# Matching Side Chains to a Mixed Strand Surface on Translation Initiation Factor 5A

The target was translation initiation factor 5A from Archaea, a relative of the eukaryotic factor that assists the ribosome during protein synthesis; the chain used may be one domain of it. The binder was a nanobody, a single antibody domain that reaches its target mainly through three loops, CDR1, CDR2 and CDR3.

The site posed a mixed chemical problem. Greasy side chains, an aromatic ring and polar groups lay close together on neighboring strands and loops, so a binder had to bury oily surface while still pairing with hydrogen-bonding groups. Structures and outcomes alike were computed, not measured in any experiment, and whether any of these designs really binds is unknown.

Target sequence: MVLKWVMSTKYVEAGELKEGSYVVIDGEPCRVVEIEKSKTGKHGSAKARIVAVGVFDGGKRTLSLPVDAQVEVPIIEKFTAQILSVSGDVIQLMDMRDYKTIEVPMKYVEEEAKGRLAPGAEVEVWQILDRYKIIRVK

Starting nanobody sequence: EVQLQESGGGLVQAGGSLRLSCAASGSISRYHIVGWYRQAPGKQREVVAVIRSSGRTEYVDSVKGRFTISRDNAKNTVYLQMNSLKPEDTAVYYCNVRRIGPRAYEEWGKGTLVTVSS

Predicted complex (target, then binder):
């Protein structure tokens, strides 16, 4: 018996991040929207100032740390699901990998996808730290 | 909506065959996805086979070529033909139906035990 296990994050140096990168801040996966790198003196390491927005909560977060500091980056698993229903603020999906039912709140649907949600449609879904976000209708 | 009852489980020697049946209390033609799942002791329930209303089937890799799912809408019955059984196929087998639409619906059977001895 082997149950699924997944490395949910990995570590990289802060200096490897760029706009559009993903980073975990206070346990929340975020997308980097600004990053500024600067030197603080001839003997000091360069610093990075990072502005990021939570993928699920939309909250703005900032970090300031050395470019060689370790930061946690989420592993994003992408898959196809079929919409079973769109009911109230919840979308029921069938994961096409294992045919299990999952539920995604409407707030975790990309804005461009919201008008195209329909039972039977297939969607691209991202799984990040055991939560799901509907990215687009395929 | 419907009630599902599996039958056909039992004890069988490795290499043997069993045919599972799942009788529904009502029409199954309205369900878009029909399947068999299994749960071995200490494990999570996993998909075994799925048949869609189109007739398309999918199987977990470990049973491909050995198991066949089918449905008979006239008899409101779903089948799983299991050939070349292995001890690792030992599990409680459940049938499942799902409907796509504004009122999505999912129902599980009660399960039938299959034990494959070495």
């Amino acid at each position: 018996m082997v149950l699924k296990w997944v490395m949910s994050t990995k570590y990289v140096e802060a200096g490897e991040l760029k706009e559009g990168s993903y980073v975990v801040i206070d346990g929340e996966p975020c997308r980097v929207v600004e990053i500024e790198k600067s030197k603080t003196g001839k003997h000091g390491s360069a610093k990075a100032r990072i502005v990021a927005v939570g993928v699920f909560d939309g909250g703005k977060r900032t970090l300031s740390l050395p470019v060689d500091a370790q930061v946690e980056v989420p592993i994003i698993e992408k898959f196809t699901a079929q919409i079973l229903s769109v009911s109230g603020d919840v979308i029921q999906l069938m994961d096409m990998r294992d045919y299990k039912t999952i539920e995604v709140p409407m707030k975790y649907v990309e804005e461009e996808a919201k008008g195209r949600l329909a039972p039977g449609a297939e969607v691209e879904v991202w799984q990040i730290l055991d939560r799901y976000k509907i990215i687009r209708v395929k | 909506e419907v009630q599902l009852q599996e039958s056909g489980g039992g004890l069988v020697q490795a290499g043997g065959s069993l045919r599972l049946s799942c009788a529904a209390s009502g029409s199954i033609s309205r369900y878009h996805i029909v399947g068999w799942y299994r749960q071995a002791p200490g494990k999570q329930r996993e998909v075994v086979a799925v048949i869609r209303s189109s007739g398309r089937t999918e199987y977990v890799d470990s049973v491909k070529g050995r198991f066949t799912i089918s449905r008979d809408n006239a008899k409101n019955t779903v089948y799983l033909q299991m050939n070349s059984l292995k001890p690792e196929d030992t599990a409680v087998y459940y049938c499942n139906v799902r409907r796509i639409g504004p009122r999505a619906y999912e129902e599980w059977g009660k399960g039938t035990l299959v034990t494959v001895s070495s």

Residues were numbered sequentially along each chain. In the starting model, the binder's Ile33 (CDR1) packed on target Met94. From CDR2, Val50 and Glu58 packed on target Tyr99, while Arg52 hydrogen-bonded to target Gln82. In CDR3, Arg98 packed on Met94 and hydrogen-bonded to Thr101 and the backbone of Tyr99; Ile100 packed on Leu84 and Pro119; Gly101 paired backbone to backbone with Leu84; Ala104 packed on Leu84; and Glu106 hydrogen-bonded to Thr101. The framework residues Tyr37 and Val47 also met Tyr99.

Each candidate below carried two mutations and was compared with the current lead, which at first was this starting design.

## p.Ile33Ala and p.Ala104Phe

The first candidate trimmed a CDR1 side chain and enlarged one in CDR3. It was expected to be a much weaker binder, so the current lead stayed in place. Ile33 had packed on target Met94 and Ala104 on target Leu84, but the model of the mutant settled on no reliable binding arrangement. Alanine offers less greasy surface than isoleucine, and phenylalanine is far bulkier than alanine; either change may have hurt, and the pair cannot say which.

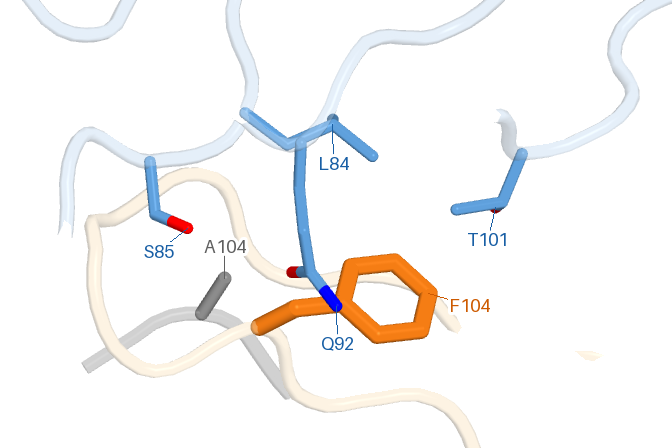
The p.Ala104Phe mutation near target Leu84, Ser85, Gln92 and Thr101, with the old side chain gray, the new one orange and the target blue; the variant is laid onto the earlier pose. Here and below, any dashes link polar atoms that lie close in one sampled model; the discussion ignores those that don't recur across predictions.

## p.Arg52Lys and p.Glu106Ile

Here a CDR2 arginine became lysine and a CDR3 glutamate became isoleucine. Predicted affinity fell steeply, and the mutations were not kept. In the lead, Arg52 hydrogen-bonded to target Gln82 and Glu106 to target Thr101; neither contact could be placed with confidence afterward. Isoleucine cannot form a side-chain hydrogen bond, which probably cost something at position 106, although the share due to lysine remained open.

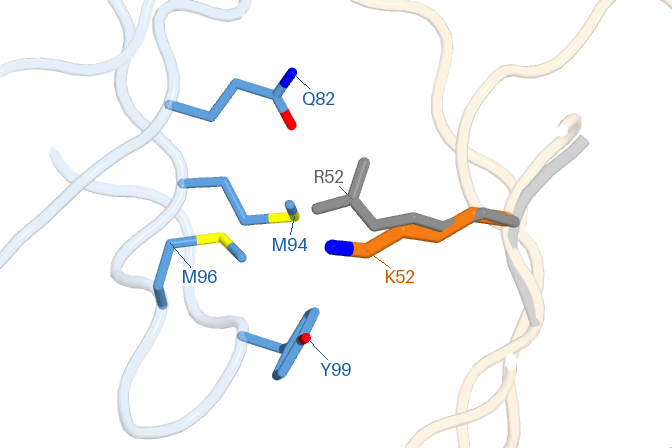
The p.Arg52Lys mutation near target Gln82, Met94, Met96 and Tyr99, with the variant laid onto the earlier pose.

## p.Arg56Tyr and p.Pro102Leu

This candidate changed two residues at the margin of the interface, one in CDR2 and one in CDR3. It was strongly disfavored by the calculation, and the lead was retained. Arg56 had made no steady contact with the target, and Pro102 had only grazed Ser85 and Pro119. So little contact was at stake that its loss does not explain the size of the drop. One possibility is that replacing the rigid proline disturbed the shape of CDR3.

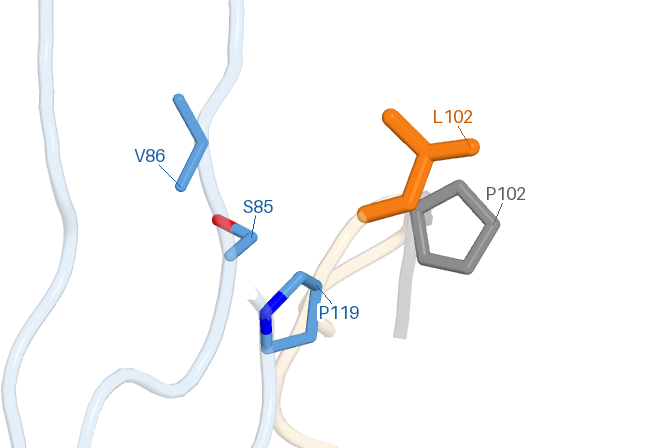
The p.Pro102Leu mutation near target Ser85, Val86 and Pro119, with the variant laid onto the earlier pose.

## p.Arg98Val and p.Ala104Gln

Both mutations fell in CDR3, one removing a charge and the other adding a polar side chain. The result was a poorer predicted binder, and the lead did not change. Arg98 had packed on target Met94 and hydrogen-bonded to Thr101 and the backbone of Tyr99. Val98 held no steady contact, while Gln104 left Leu84 and only brushed Lys4, in a binding pose that had shifted. Valine cannot replace arginine's side-chain hydrogen bonds, a likely part of the loss, though Gln104 may have contributed.

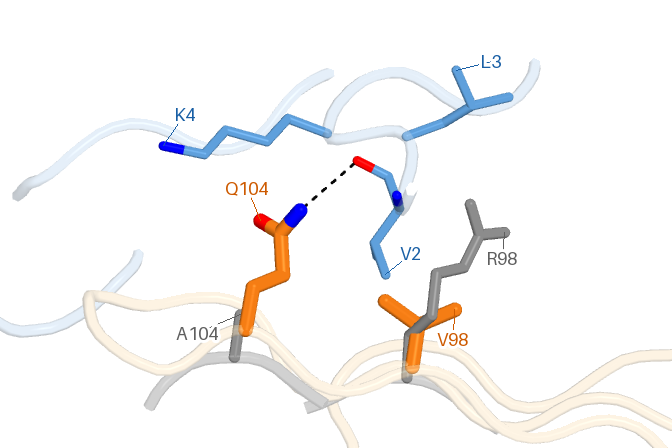
The p.Arg98Val and p.Ala104Gln mutations near target Val2, Leu3 and Lys4, with the old binder laid onto the new pose.

## p.Ile33Phe and p.Ile100Met

Two isoleucines, one in CDR1 and one in CDR3, were exchanged for other greasy residues. Predicted binding was greatly reduced, leaving the lead untouched. Ile33 had packed on target Met94, and Ile100 on Leu84 and Pro119, yet no dependable arrangement emerged for the replacements. Since both new side chains were still hydrophobic, greasiness alone was apparently not enough; size and shape may have mattered too.

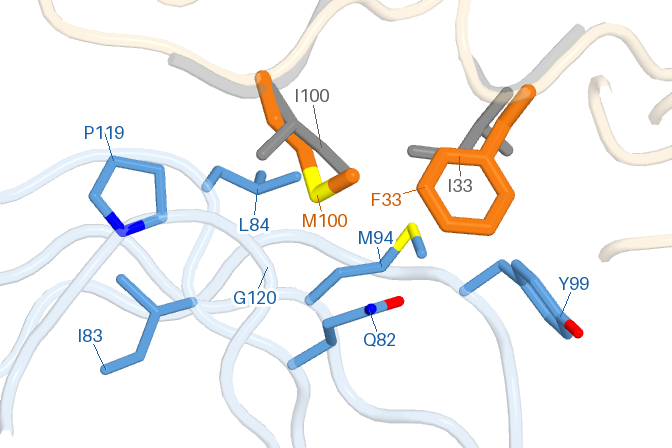
The p.Ile33Phe and p.Ile100Met mutations near target Gln82, Ile83, Leu84, Met94, Tyr99, Pro119 and Gly120.

## p.Glu58Asp and p.Tyr105Phe

In this candidate a CDR2 glutamate was shortened to aspartate, and a CDR3 tyrosine lost its hydroxyl. It was expected to be a stronger binder and became the current lead. Glu58 had packed on target Tyr99; Asp58 kept that packing and added a hydrogen bond to the same residue. Position 105 had no steady target contact before or after. The new hydrogen bond is a plausible source of the gain, but the two mutations were not tested apart.

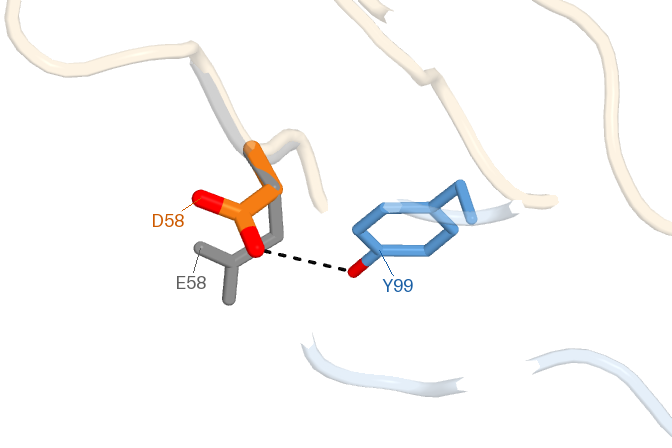
The p.Glu58Asp mutation beside target Tyr99.

## p.Arg52Lys and p.Asp58Arg

Both mutations lay in CDR2, and the second reversed the charge at position 58. Predicted affinity fell sharply, so Arg52 and Asp58 were retained. Lys52 lost the hydrogen bond to target Gln82 and only skimmed Gln82 and Met96. Arg58, by contrast, still packed on and hydrogen-bonded to Tyr99, and added a hydrogen bond to the backbone of Met96. Elsewhere, the binder's Tyr37 packed on Tyr99, and the backbone of its Arg45 hydrogen-bonded to Lys100. With so many contacts kept or gained, the contacts alone do not account for so large a fall.

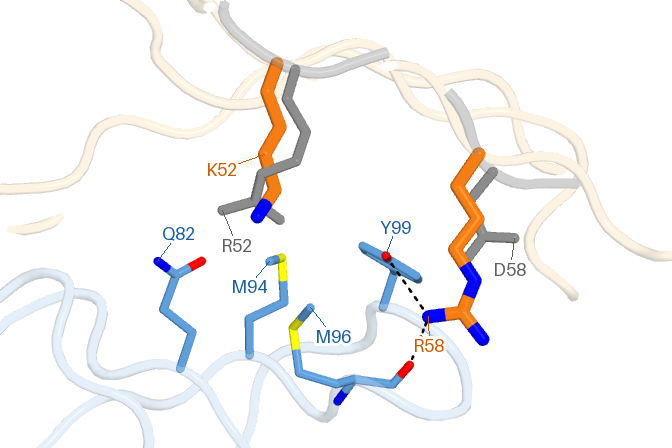
The p.Arg52Lys and p.Asp58Arg mutations near target Gln82, Met94, Met96 and Tyr99.

## p.Arg56Lys and p.Gly101Leu

One mutation kept a positive charge in CDR2, while the other put a bulky side chain on a CDR3 glycine. The candidate was disfavored by the calculation, and the lead stood. Position 56 lacked steady contact in both versions. Gly101 had paired backbone to backbone with target Leu84; Leu101 packed on Pro119 instead. Tyr37 lost its hydrogen bond to the backbone of Tyr99, Ala104 left Leu84, and Arg52 swapped Gln82 for Tyr99. There were gains as well: Gln44 hydrogen-bonded to Lys100, and Ile100 packed on Gln82. Leucine's bulk probably disfavored the close backbone pairing that glycine had allowed.

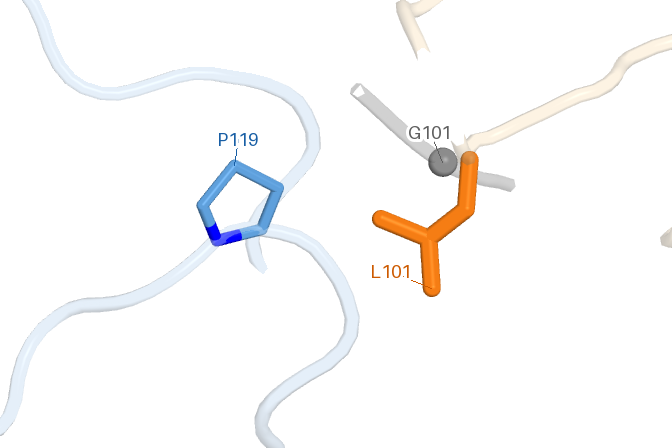
The p.Gly101Leu mutation near target Pro119, with the old binder laid onto the new pose.

## p.Ile33Gln and p.Gly101Leu

The same glycine mutation returned, now beside a polar replacement in CDR1. This pair was expected to be a much weaker binder, and it was dropped. The lead's Ile33 packing on target Met94 and Gly101 backbone pairing with Leu84 gave way to a model with no trustworthy pose. The drop was larger than when p.Gly101Leu accompanied p.Arg56Lys, which hints that polar glutamine suited the greasy Met94 contact badly.

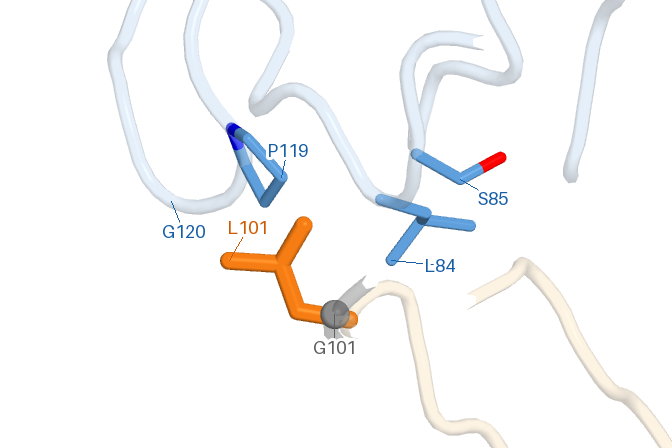
The p.Gly101Leu mutation near target Leu84, Ser85, Pro119 and Gly120, with the variant laid onto the earlier pose.

## p.Asp58Ser and p.Glu106Asp

Here an acidic CDR2 residue became a small neutral one, and a CDR3 glutamate was shortened. Predicted binding was much reduced; the lead kept both original residues. Asp58 had packed on and hydrogen-bonded to target Tyr99, and Glu106 had hydrogen-bonded to Thr101, but the mutant's interface could not be modelled with confidence. Aspartate keeps glutamate's charge on a shorter side chain, so reach may have been a problem at position 106; the loss of charge at 58 is an equally open explanation.

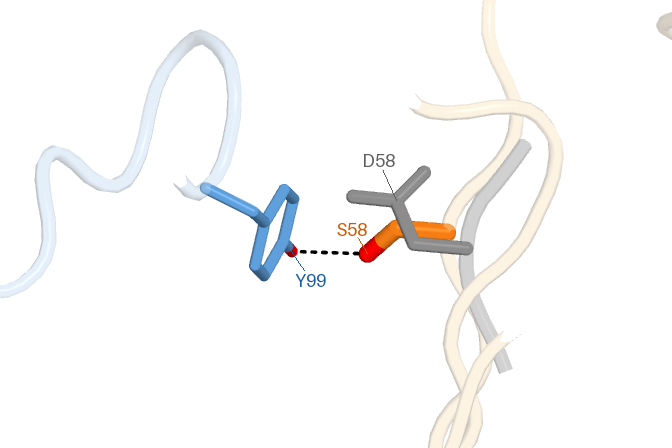
The p.Asp58Ser mutation beside target Tyr99.

## p.Arg99Lys and p.Ala104Pro

This CDR3 pair exchanged one positively charged residue for another and replaced an alanine with proline. It was a better predicted binder and was carried forward as the current lead. Residue 99 touched target Leu84 only lightly in either form. Ala104 had packed on Leu84, whereas Pro104 packed on Ser87. That exchange does not by itself explain the improvement; proline's rigidity may have steadied the loop, but the benefit belongs to the pair.

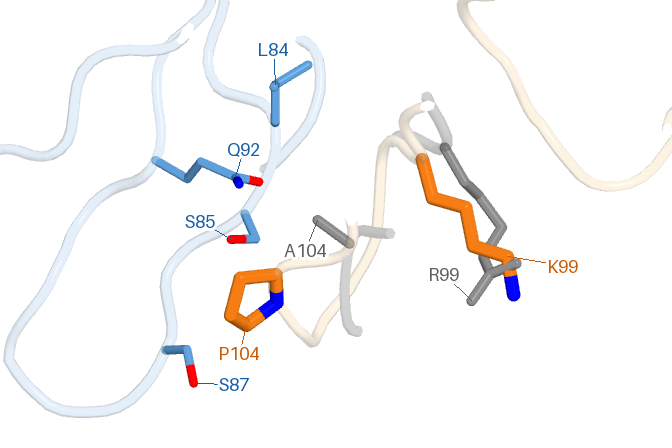
The p.Arg99Lys and p.Ala104Pro mutations near target Leu84, Ser85, Ser87 and Gln92.

## p.Pro102Phe and p.Glu106Ser

A CDR3 proline became a large aromatic residue, and a glutamate became a small polar one. Predicted affinity dropped heavily, and the lead remained. Pro102 had made slight contact with target Ser85, Val86 and Ser87, while Glu106 had hydrogen-bonded to Thr101. No firm pose was found for the mutant. Serine is shorter than glutamate and uncharged, which may have cost the Thr101 contact, though phenylalanine's bulk could also have interfered.

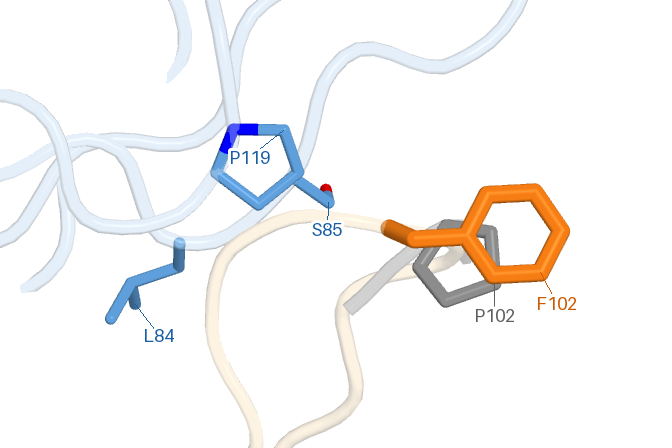
The p.Pro102Phe mutation near target Leu84, Ser85 and Pro119, with the variant laid onto the earlier pose.

## p.Arg98His and p.Pro102Lys

Two more CDR3 positions changed together: arginine to histidine and proline to lysine. The calculation strongly disfavored the candidate, and neither mutation was adopted. Arg98 had joined target Met94, Thr101 and the Tyr99 backbone, and Pro102 had lightly met Ser85, Val86 and Ser87; the new model left all of these uncertain. Histidine is shorter than arginine and probably could not serve all three partners, but lysine's part was not separated.

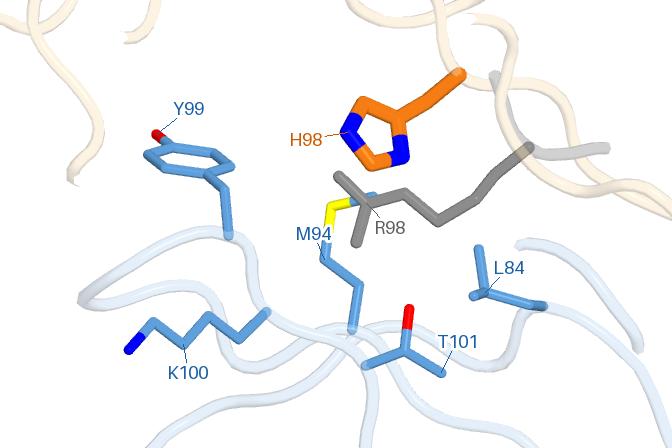
The p.Arg98His mutation near target Leu84, Met94, Tyr99, Lys100 and Thr101.

## p.Arg52Tyr and p.Glu106Asp

An aromatic residue replaced the CDR2 arginine, alongside the shorter acid at position 106. The candidate was expected to be a far weaker binder, and the lead was unchanged. Arg52's hydrogen bond to target Gln82 and Glu106's to Thr101 were both left without a credible counterpart. Tyrosine lacks arginine's charge and has a different shape, so it may have been a poor substitute, but the blame cannot be divided.

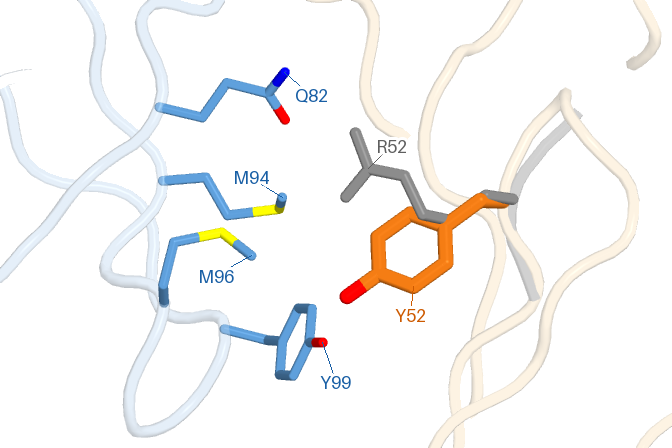
The p.Arg52Tyr mutation near target Gln82, Met94, Met96 and Tyr99, with the variant laid onto the earlier pose.

## p.Arg98Ser and p.Gly101Thr

This CDR3 pair shortened the arginine and gave the glycine a branched side chain. Predicted binding was severely reduced, so the lead held. Ser98 kept a hydrogen bond to the target's Thr101 but lost the Met94 packing and the bond to the Tyr99 backbone. The binder's own new Thr101 had no steady contact, where Gly101 had paired with target Leu84, and the whole pose moved. Serine is probably too small to cover what arginine had reached.

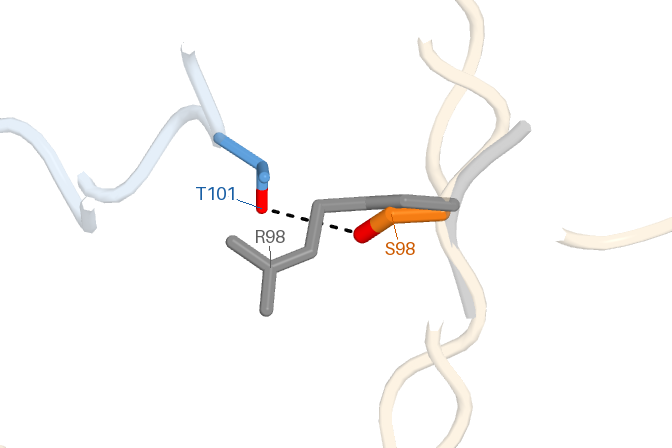
The p.Arg98Ser mutation beside target Thr101, with the old binder laid onto the new pose.

## p.Asp58Lys and p.Phe105Tyr

One mutation reversed the charge at CDR2 position 58; the other restored the original tyrosine in CDR3. The pair was a much poorer predicted binder and was set aside. Asp58 had packed on and hydrogen-bonded to target Tyr99, and Phe105 had lightly touched Gln92, but the mutant yielded no convincing pose. The charge reversal may have been the more disruptive change, since the starting design had tolerated Tyr105 alongside Glu58.

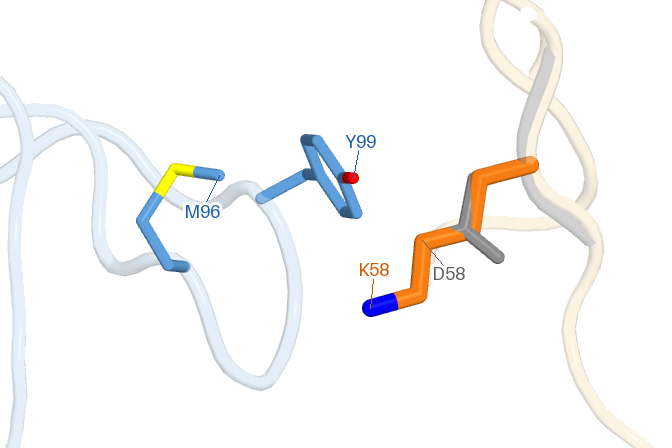
The p.Asp58Lys mutation near target Met96 and Tyr99, with the variant laid onto the earlier pose.

## p.Arg98Tyr and p.Ile100Ser

The last candidate put an aromatic residue at position 98 and a small polar one at position 100, both in CDR3. Predicted affinity fell greatly, and the current lead survived. Arg98's contacts with target Met94, Tyr99 and Thr101, and Ile100's packing on Leu84 and Pro119, were not replaced by any reliable arrangement. Serine offers little greasy surface for Leu84 and Pro119, a probable handicap, while tyrosine lacks arginine's charge.

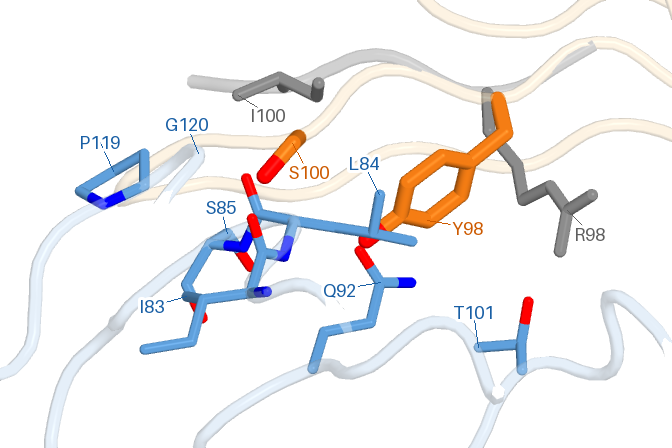
The p.Arg98Tyr and p.Ile100Ser mutations near target Ile83, Leu84, Ser85, Gln92, Thr101, Pro119 and Gly120, with the variant laid onto the earlier pose.

## The final design

The overall best design carried p.Glu58Asp, p.Arg99Lys, p.Ala104Pro and p.Tyr105Phe. It was expected to be a much stronger binder than the starting nanobody, with a confidently modelled interface.

Final nanobody sequence: EVQLQESGGGLVQAGGSLRLSCAASGSISRYHIVGWYRQAPGKQREVVAVIRSSGRTDYVDSVKGRFTISRDNAKNTVYLQMNSLKPEDTAVYYCNVRKIGPRPFEEWGKGTLVTVSS

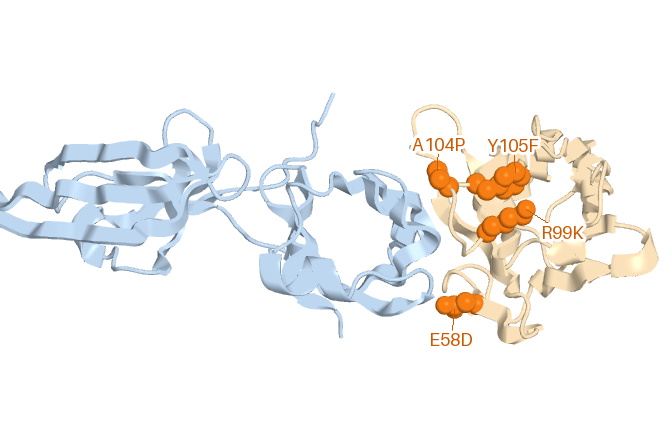
The whole final complex, with the target pale blue, the binder pale orange and the side chains that differ from the start shown as orange spheres.

## What this target wanted from a binder

The predictions favored a binder that met the greasy patches with isoleucine and the polar groups with long or well-placed charged side chains. At position 33, isoleucine suited target Met94; alanine, phenylalanine and glutamine all appeared in failing pairs. At position 100, isoleucine suited Leu84 and Pro119, and neither methionine nor serine was favored in its pair.

Position 98 favored arginine, which combined packing on Met94 with hydrogen bonds to Thr101 and the Tyr99 backbone. Valine, histidine, serine and tyrosine all came with predicted losses. Arginine at 52, facing Gln82, and glutamate at 106, facing Thr101, were also favored. Even close relatives, lysine at 52 and aspartate at 106, fared badly, though always with a partner mutation.

At position 58, a short acidic side chain facing Tyr99 looked best, while arginine, lysine and serine were best avoided. Glycine at 101 was favored for its backbone pairing with Leu84; leucine and threonine accompanied losses. Proline at 102 was worth keeping despite its light contacts, since leucine, phenylalanine and lysine all appeared in poor candidates.

Proline at 104 was favored together with lysine at 99, whereas phenylalanine and glutamine at 104 were not. Phenylalanine at 105 arrived with Asp58, so its own value stayed unknown, as did the effect of changing Arg56. Because every candidate changed two residues, these lessons are patterns in predictions, and single mutations would be the natural way to test them.